Target, the regulatory protein GntR HTH from Sulfobacillus: MDSPMATRIDLMVQRYREAIVTKRLKPGDTLDVAEEARRLNAPIARVRQAFRILANLGLVSLEPGGQVVVQPNTLQSLQSLEFDLTRRRA

Starting nanobody, numbered sequentially along the chain: QVQLVESGGSLVQPGGSLRLSCAASGRTSSTYAVGWFRQAPGKEREFVAAIRLSSGSTNYADSAKGRFTLSRDNTKNTVYLQMNSLKPDDTAVYYCAAAFQGVVSSSEEFYGYWGQGTQVTVSS

This is the structural model for those sequences.
């Protein structure tokens, strides 16, 4: 484990990613960064960064004011994520 | 410990309108969102619409878009579903549900408390 903050961001990203990939979180579902920070008892900056990572992966959009919208899990979305992970190993 | 009571369900003609109410009591301060679901006879319960109580932002199923409008009155702990241009396919028992997680979702799993339901019948 590197640091508590880095570990917590990675865990958050993993949990949301799993929920999106398994369709527990569906396209059009929304979250709010400030509400998630309160619910998780976590710094808002940490939660915001987790959602930025998910947005970079194409899994959510992060909107002005802190609303997060789950994006469609298209074959292209999933293939882009798989390609990105493979490239990082290279 | 949130109790939800739906009201306003009725028999209406096609093209008609109804307003449903969802009144919340108990520990309402921990509720993030209210969702409306409906279940027609012989079908699975399906999402209709949800509203985030902090912001008033709404999410509608495709079948509801343009015809249904959610609103809230936080001072009365009540959410309203205005249903216009009703069709026979809208016939169902309508349930409101309270979400305690920070997800406003079409999935029932994010809603922890459910009302008893109110019948809406759209028929000539």
């Amino acid at each position: 484990m590197d640091s508590p903050m880095a570990t917590r961001i990675d865990l958050m990203v993993q949990r949301y990613r799993e929920a999106i990939v398994t369709k527990r979180l569906k396209p059009g579902d929304t979250l709010d960064v400030a509400e998630e920070a309160r619910r998780l008892n976590a710094p808002i900056a940490r939660v915001r960064q987790a959602f930025r990572i998910l947005a970079n992966l194409g899994l959510v959009s992060l909107e002005p004011g802190g609303q997060v919208v789950v994006q469609p899990n298209t074959l292209q979305s999933l293939q882009s994520l798989e390609f990105d992970l493979t490239r990082r190993r290279a | 410990q949130v109790q939800l009571v739906e009201s306003g369900g009725s028999l209406v003609q096609p093209g008609g309108s109804l307003r449903l109410s969802c009144a919340a009591s108990g520990r309402t301060s921990s509720t993030y969102a209210v969702g409306w679901f409906r279940q027609a006879p012989g079908k699975e319960r399906e999402f209709v619409a949800a509203i985030r109580l902090s912001s008033g932002s709404t999410n509608y199923a495709d079948s509801a878009k343009g015809r249904f409008t959610l609103s809230r009155d936080n001072t009365k702990n009540t959410v309203y579903l205005q249903m216009n241009s009703l069709k026979p396919d809208d016939t169902a028992v309508y349930y409101c549900a309270a979400a305690f997680q920070g997800v406003v979702s079409s999935s029932e799993e994010f809603y922890g408390y459910w009302g008893q339901g109110t019948q809406v019948t759209v028929s000539s």

All structures and binding effects described here are computational predictions rather than experimental measurements.

## Variant 1

Following Y32->P in the binder's CDR1, predicted binding is essentially unaltered. Neither the starting design nor the variant adopts a reliable pose, so the exchange of an aromatic side chain for a rigid proline cannot be interpreted through contacts. The starting design remains the incumbent.

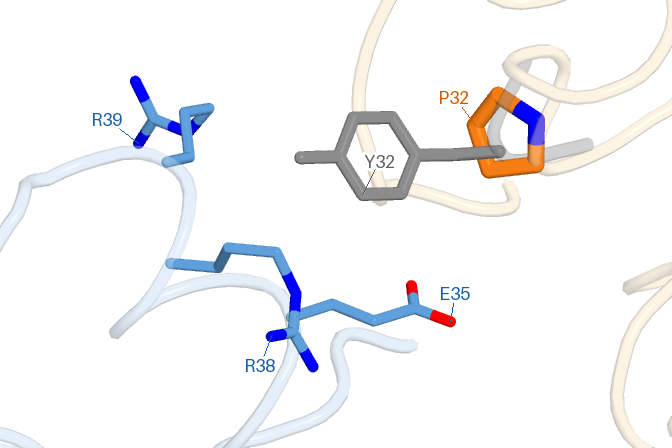
Y32->P near target E35, R38 and R39, with the old side chain in gray, the new one in orange and target residues in blue. These views use one predicted model apiece and draw its polar contacts as dashes; the discussion ignores those that don't recur across predictions.

## Variant 2

For the A99->S, E109->T variant, the predicted strength of binding grows. These CDR3 mutations add a hydroxyl at 99 and remove a negative charge at 109. A defined pose now emerges, yet neither new residue contacts the target consistently, so direct interactions do not explain the gain. Both mutations are carried forward.

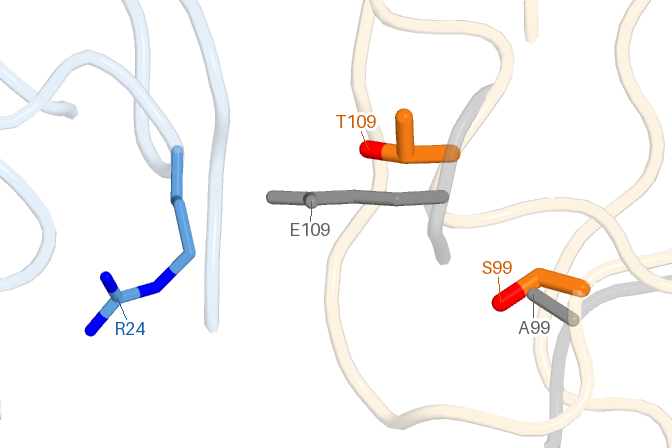
E109->T and A99->S, shown with target R24.

## Variant 3

With S54->H in CDR2 and V104->L in CDR3, the computed verdict is a greatly impaired binder. In the incumbent, S54 hydrogen-bonds to target E35, and V104 pairs backbone to backbone with T30 on a target strand. The variant has no dependable pose. Leucine retains the same backbone groups, so crowding by either larger side chain is a plausible cause. Both mutations are discarded.

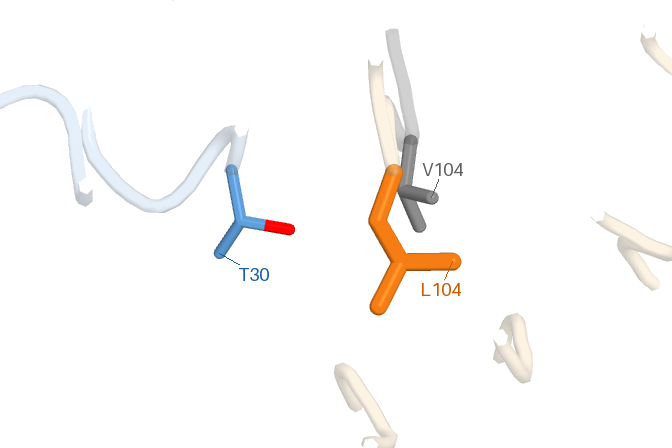
V104->L beside target T30.

## Variant 4

In our computational screen, R52->F in CDR2 with F110->W in CDR3 is predicted to strengthen binding substantially. Binder R52 hydrogen-bonds to target T30, packs against L31, D32 and E35, and forms a salt bridge with E35. F52 gives up the polar bonds and lies against all of these residues, suggesting that a flat aromatic face suits this surface.

Binder W110 preserves the phenylalanine's packing on target loop residues R24 and L25, while its indole NH allows a hydrogen bond to D29. Elsewhere, binder S54 gains hydrogen bonds to target E35 (through its own backbone) and R38, and binder S55 gains one to D32. The mutations cannot be credited separately, and both enter the incumbent.

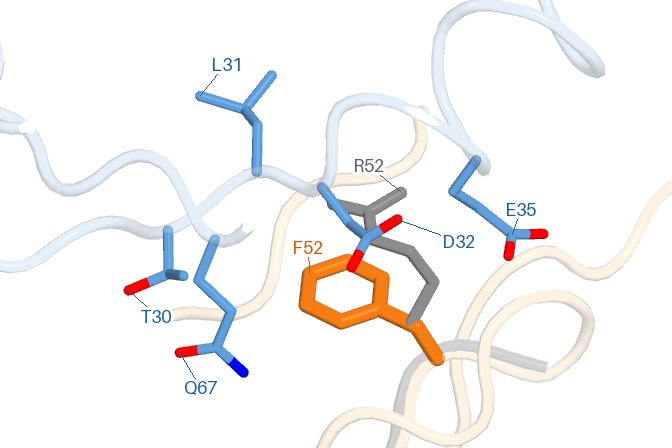
R52->F among target T30, L31, D32, E35 and Q67, with the old binder superposed on the new pose.

## Variant 5

Following F52->R and S55->G in CDR2, together with F100->Q and W110->F in CDR3, modelled binding is sharply reduced. No reliable pose remains. The reversions undo the aromatic packing at 52 and the tryptophan's bond to target D29, while glycine removes the hydroxyl available to target D32. Binder F100 only grazes target R39, so the other mutations seem likelier causes. The incumbent is retained.

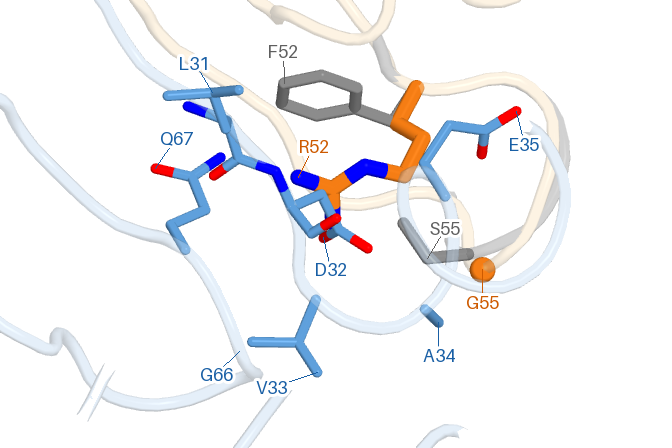
F52->R and S55->G near target L31, D32, E35 and Q67, with the variant placed on the earlier design's pose.

## Variant 6

For the T109->E variant, the predicted strength of binding persists at about the same level. This CDR3 threonine has no stable target contact, whereas the restored glutamate forms a salt bridge with K26 on a target loop. An exposed ion pair may do little more than repay the cost of displacing water. The incumbent keeps T109.

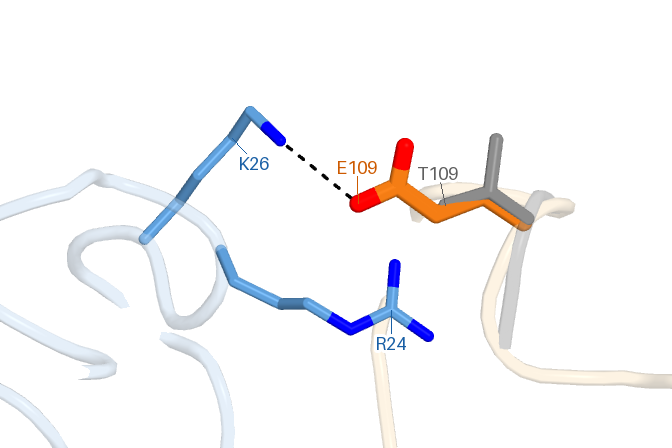
T109->E with target R24 and K26.

## Variant 7

Combining Y32->K in CDR1 with S105->H in CDR3 yields a binder predicted to be severely impaired. In the incumbent, Y32 rests against E35, R38 and R39 of a target helix, and S105 hydrogen-bonds to target D29. The variant lacks a credible pose. Lysine may be repelled by the arginines, and histidine may be too large for the serine's site. Neither is kept.

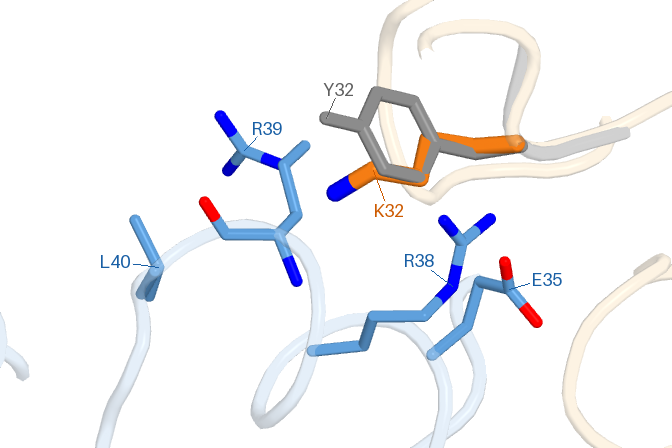
Y32->K near target E35, R38, R39 and L40, with the variant placed on the earlier design's pose.

## Variant 8

The combination of Y32->K in CDR1, S54->E in CDR2, and Q101->Y and G102->A in CDR3 is predicted to weaken binding greatly. Again no pose is well defined. Binder S54 hydrogen-bonds to target E35 and R38, so glutamate would bring an acid close to E35. Binder Q101 bonds through its backbone to target R39, and G102 lightly touches T30, L31, E36 and R39, possibly leaving little room for a methyl group. The lysine at 32 is a further suspect, and the incumbent stands.

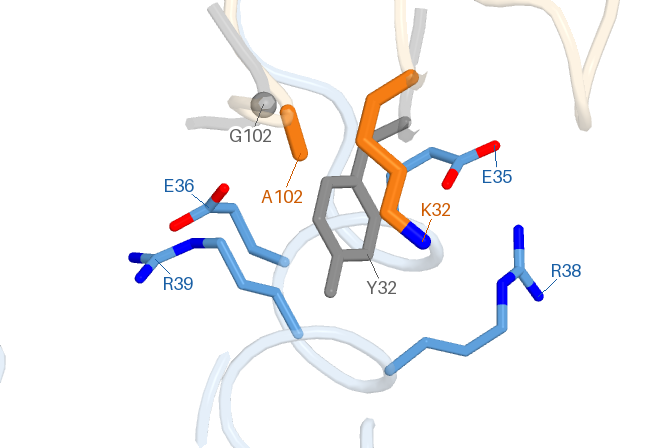
G102->A and Y32->K with target E35, E36, R38 and R39.

## Variant 9

Following S29->A in CDR1, L53->E in CDR2, and G102->K and S105->N in CDR3, predicted binding falls steeply. The pose becomes indeterminate. Binder S29 bonds to target R38 through its backbone, which alanine could also do. More plausible liabilities are an acid replacing L53, which brushes target E35, a long lysine in the glycine's space, and disturbance of the bond from binder S105 to target D29. All are rejected.

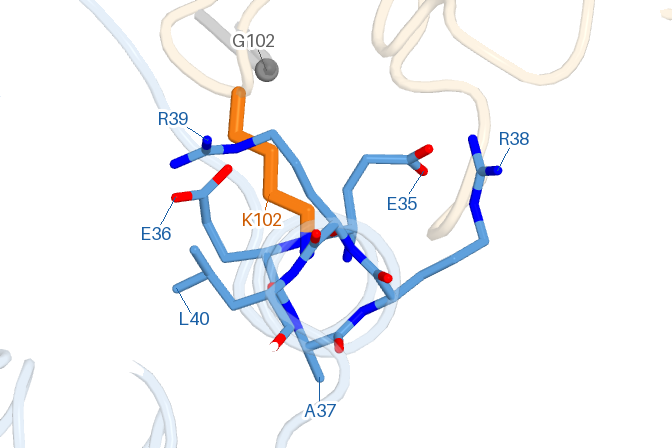
G102->K beside target E35 through L40, with the variant placed on the earlier design's pose.

## Variant 10

For the variant carrying Y32->P in CDR1, S57->K in CDR2, and F100->R and Q101->F in CDR3, the computed strength of binding grows. Binder P32 retains packing on target E35 but not the tyrosine's contacts with R38 and R39. Binder K57 still packs against target Q67, without the serine's hydrogen bonds to D32 and Q67. R100, like its predecessor, makes only slight contact with target R39, while F101 exchanges a backbone hydrogen bond to R39 for packing, an interaction well suited to an aromatic ring and an arginine.

The interface also shifts. Binder G102 gains backbone hydrogen bonds to the target's D32 backbone and to E36, and binder N59 bonds to the target's G28 backbone. Binder F52 leaves target E35, and S54 loses its backbone bond to E35 and its bond to R38. Closer pairing with the target strand may outweigh these losses, although no single mutation can be credited. This variant becomes the incumbent.

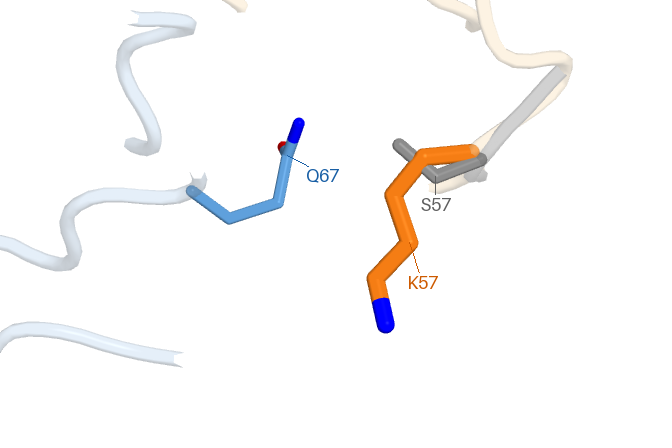
S57->K beside target Q67, with the old binder superposed on the new pose.

## Variant 11

For S54->D in CDR2 with S106->F in CDR3, the computed verdict is a much poorer binder. S54 is now only in glancing contact with target E35, and aspartate places a like charge next to it. Binder F106 preserves the backbone hydrogen bond to target D29 and adds packing on G28, while binder F52 gains packing on Q67. Because the variant fares badly despite this added contact, repulsion from E35 is the likelier explanation. The incumbent is unchanged.

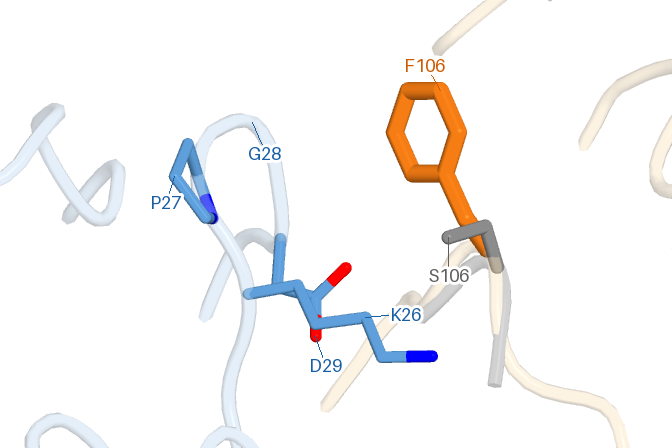
S106->F with target K26, P27, G28 and D29.

## Variant 12

In our screen, V34->M in CDR1 is predicted to strengthen binding. Neither side chain makes a persistent target contact, so the interface offers no direct explanation. This position usually faces the nanobody core, where methionine might better support the binding loops. M34 joins the incumbent.

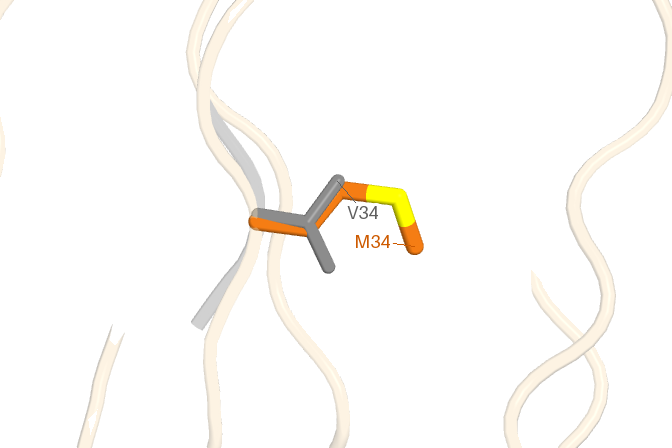
V34->M, with no target residue close enough to be drawn.

## Variant 13

Following F52->L, K57->N and N59->R in CDR2, with S105->N in CDR3, predicted binding is greatly reduced. In the incumbent, F52 covers target T30, L31, D32 and Q67, and K57 also packs on Q67. Binder N59 hydrogen-bonds to target T30 and the G28 backbone, and S105 bonds to and packs against D29. The variant has no reliable pose, perhaps because the mutations shrink the packing surface and enlarge closely fitted polar residues at once. None is adopted.

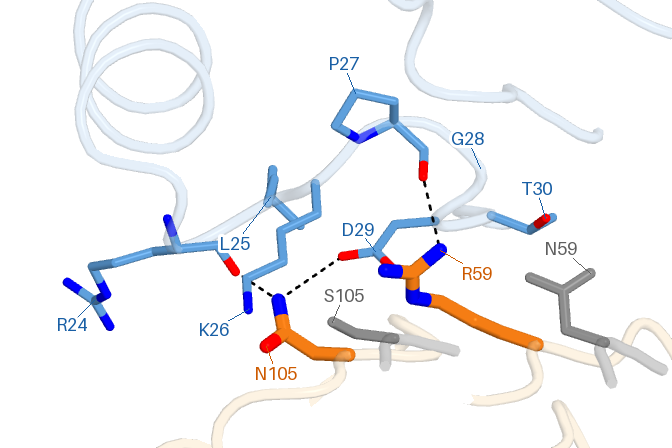
N59->R and S105->N alongside target R24 through T30.

## Variant 14

For the variant with S29->N in CDR1 and S55->R in CDR2, the modelled strength of binding holds roughly steady. Binder N29 keeps the backbone hydrogen bond to target R38. Whereas S55 merely skims target Q67, R55 forms a salt bridge with D32 and bonds to the G65 backbone, and binder S54 regains a bond to target E35. Desolvating and ordering the arginine may offset these additions. The incumbent remains.

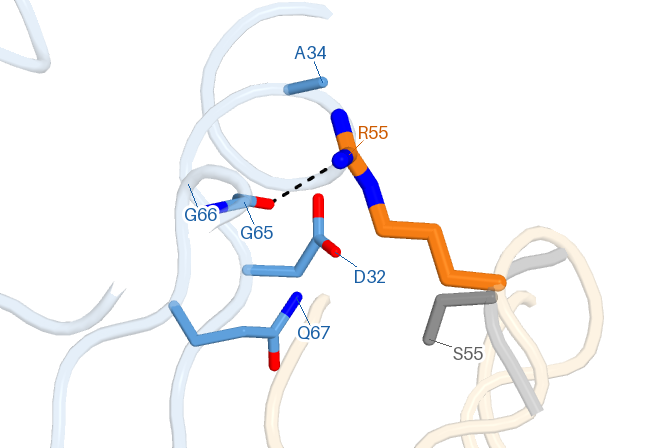
S55->R near target D32, A34, G65, G66 and Q67.

## Variant 15

With S29->T in CDR1 and S105->Y in CDR3, the binder is predicted to be heavily impaired, and both mutations are dropped. No convincing pose is found. Binder position 29 contacts target R38 through its backbone and accommodates asparagine, which directs suspicion to the bulky tyrosine replacing S105 against target D29. Histidine, asparagine and tyrosine at 105 all accompany loss of the pose, although none is tested alone.

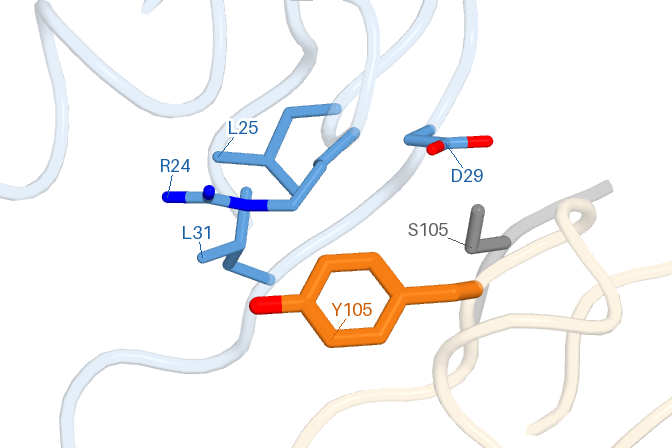
S105->Y with target R24, L25, D29 and L31.

## Variant 16

The CDR3 pair F101->M and V103->I is predicted to weaken binding. Binder M101 still packs on target R39, and I103 extends the valine's contact with target L31 to include L25. A like-charge approach between binder R100 and target R39 also disappears. The contacts therefore do not explain the decline, though methionine may be a poorer partner for arginine than an aromatic ring. The incumbent is retained.

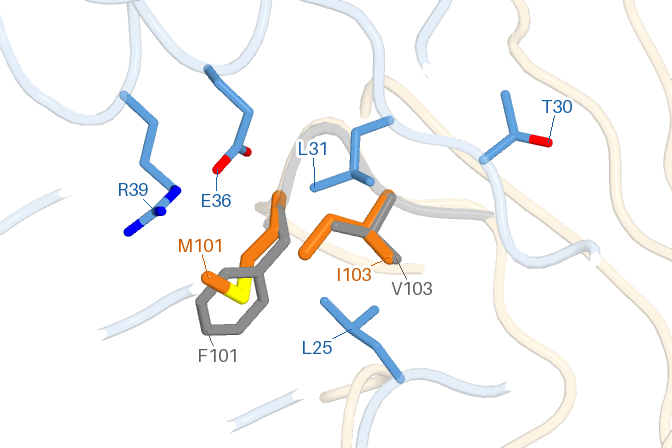
V103->I and F101->M among target L25, T30, L31, E36 and R39.

## Final design and target preferences

The best design is variant 12, which carries Y32->P, V34->M, R52->F, S57->K, A99->S, F100->R, Q101->F, E109->T and F110->W. It is predicted to bind far better than the starting nanobody, with a confidently modelled interface.

Final sequence: QVQLVESGGSLVQPGGSLRLSCAASGRTSSTPAMGWFRQAPGKEREFVAAIFLSSGKTNYADSAKGRFTLSRDNTKNTVYLQMNSLKPDDTAVYYCAASRFGVVSSSETWYGYWGQGTQVTVSS

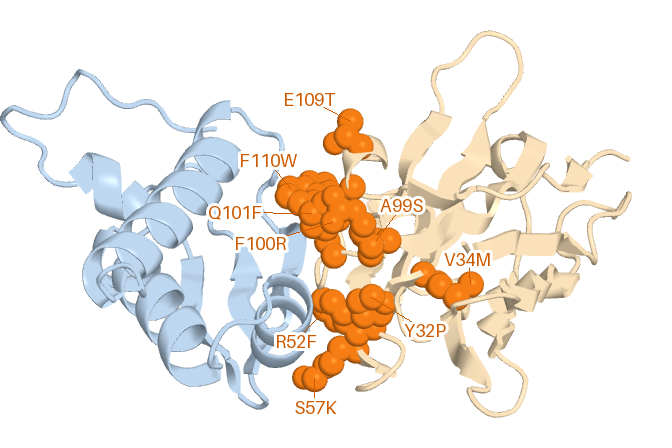
The complete final complex, with the target in pale blue, the binder in pale orange and side chains that differ from the start as orange spheres.

The predictions favor a CDR3 that runs along the target strand, with the backbones of binder G102, V104 and S106 bonding to target D32, T30 and D29, respectively. Small residues appear preferable here: glycine at 102, valine at 103 against target L31, and serine at 105 against D29. Binder N59 supplies a compact polar partner for target G28 and T30.

Aromatic side chains are favored around this core, with binder F52 over target T30 to D32 and Q67, F101 against R39, and W110 packing on R24 and L25 and bonding to the R24 backbone. Binder P32, K57 and the S29 backbone add contacts to target E35, Q67 and R38, respectively, while M34 appears to help indirectly.

The predictions disfavor acids at binder positions 53 and 54 near target E35, lysine at 32, and larger residues at 102 to 105, although this evidence comes from combined mutations. Additional salt bridges to target K26 or D32 bring no clear predicted benefit.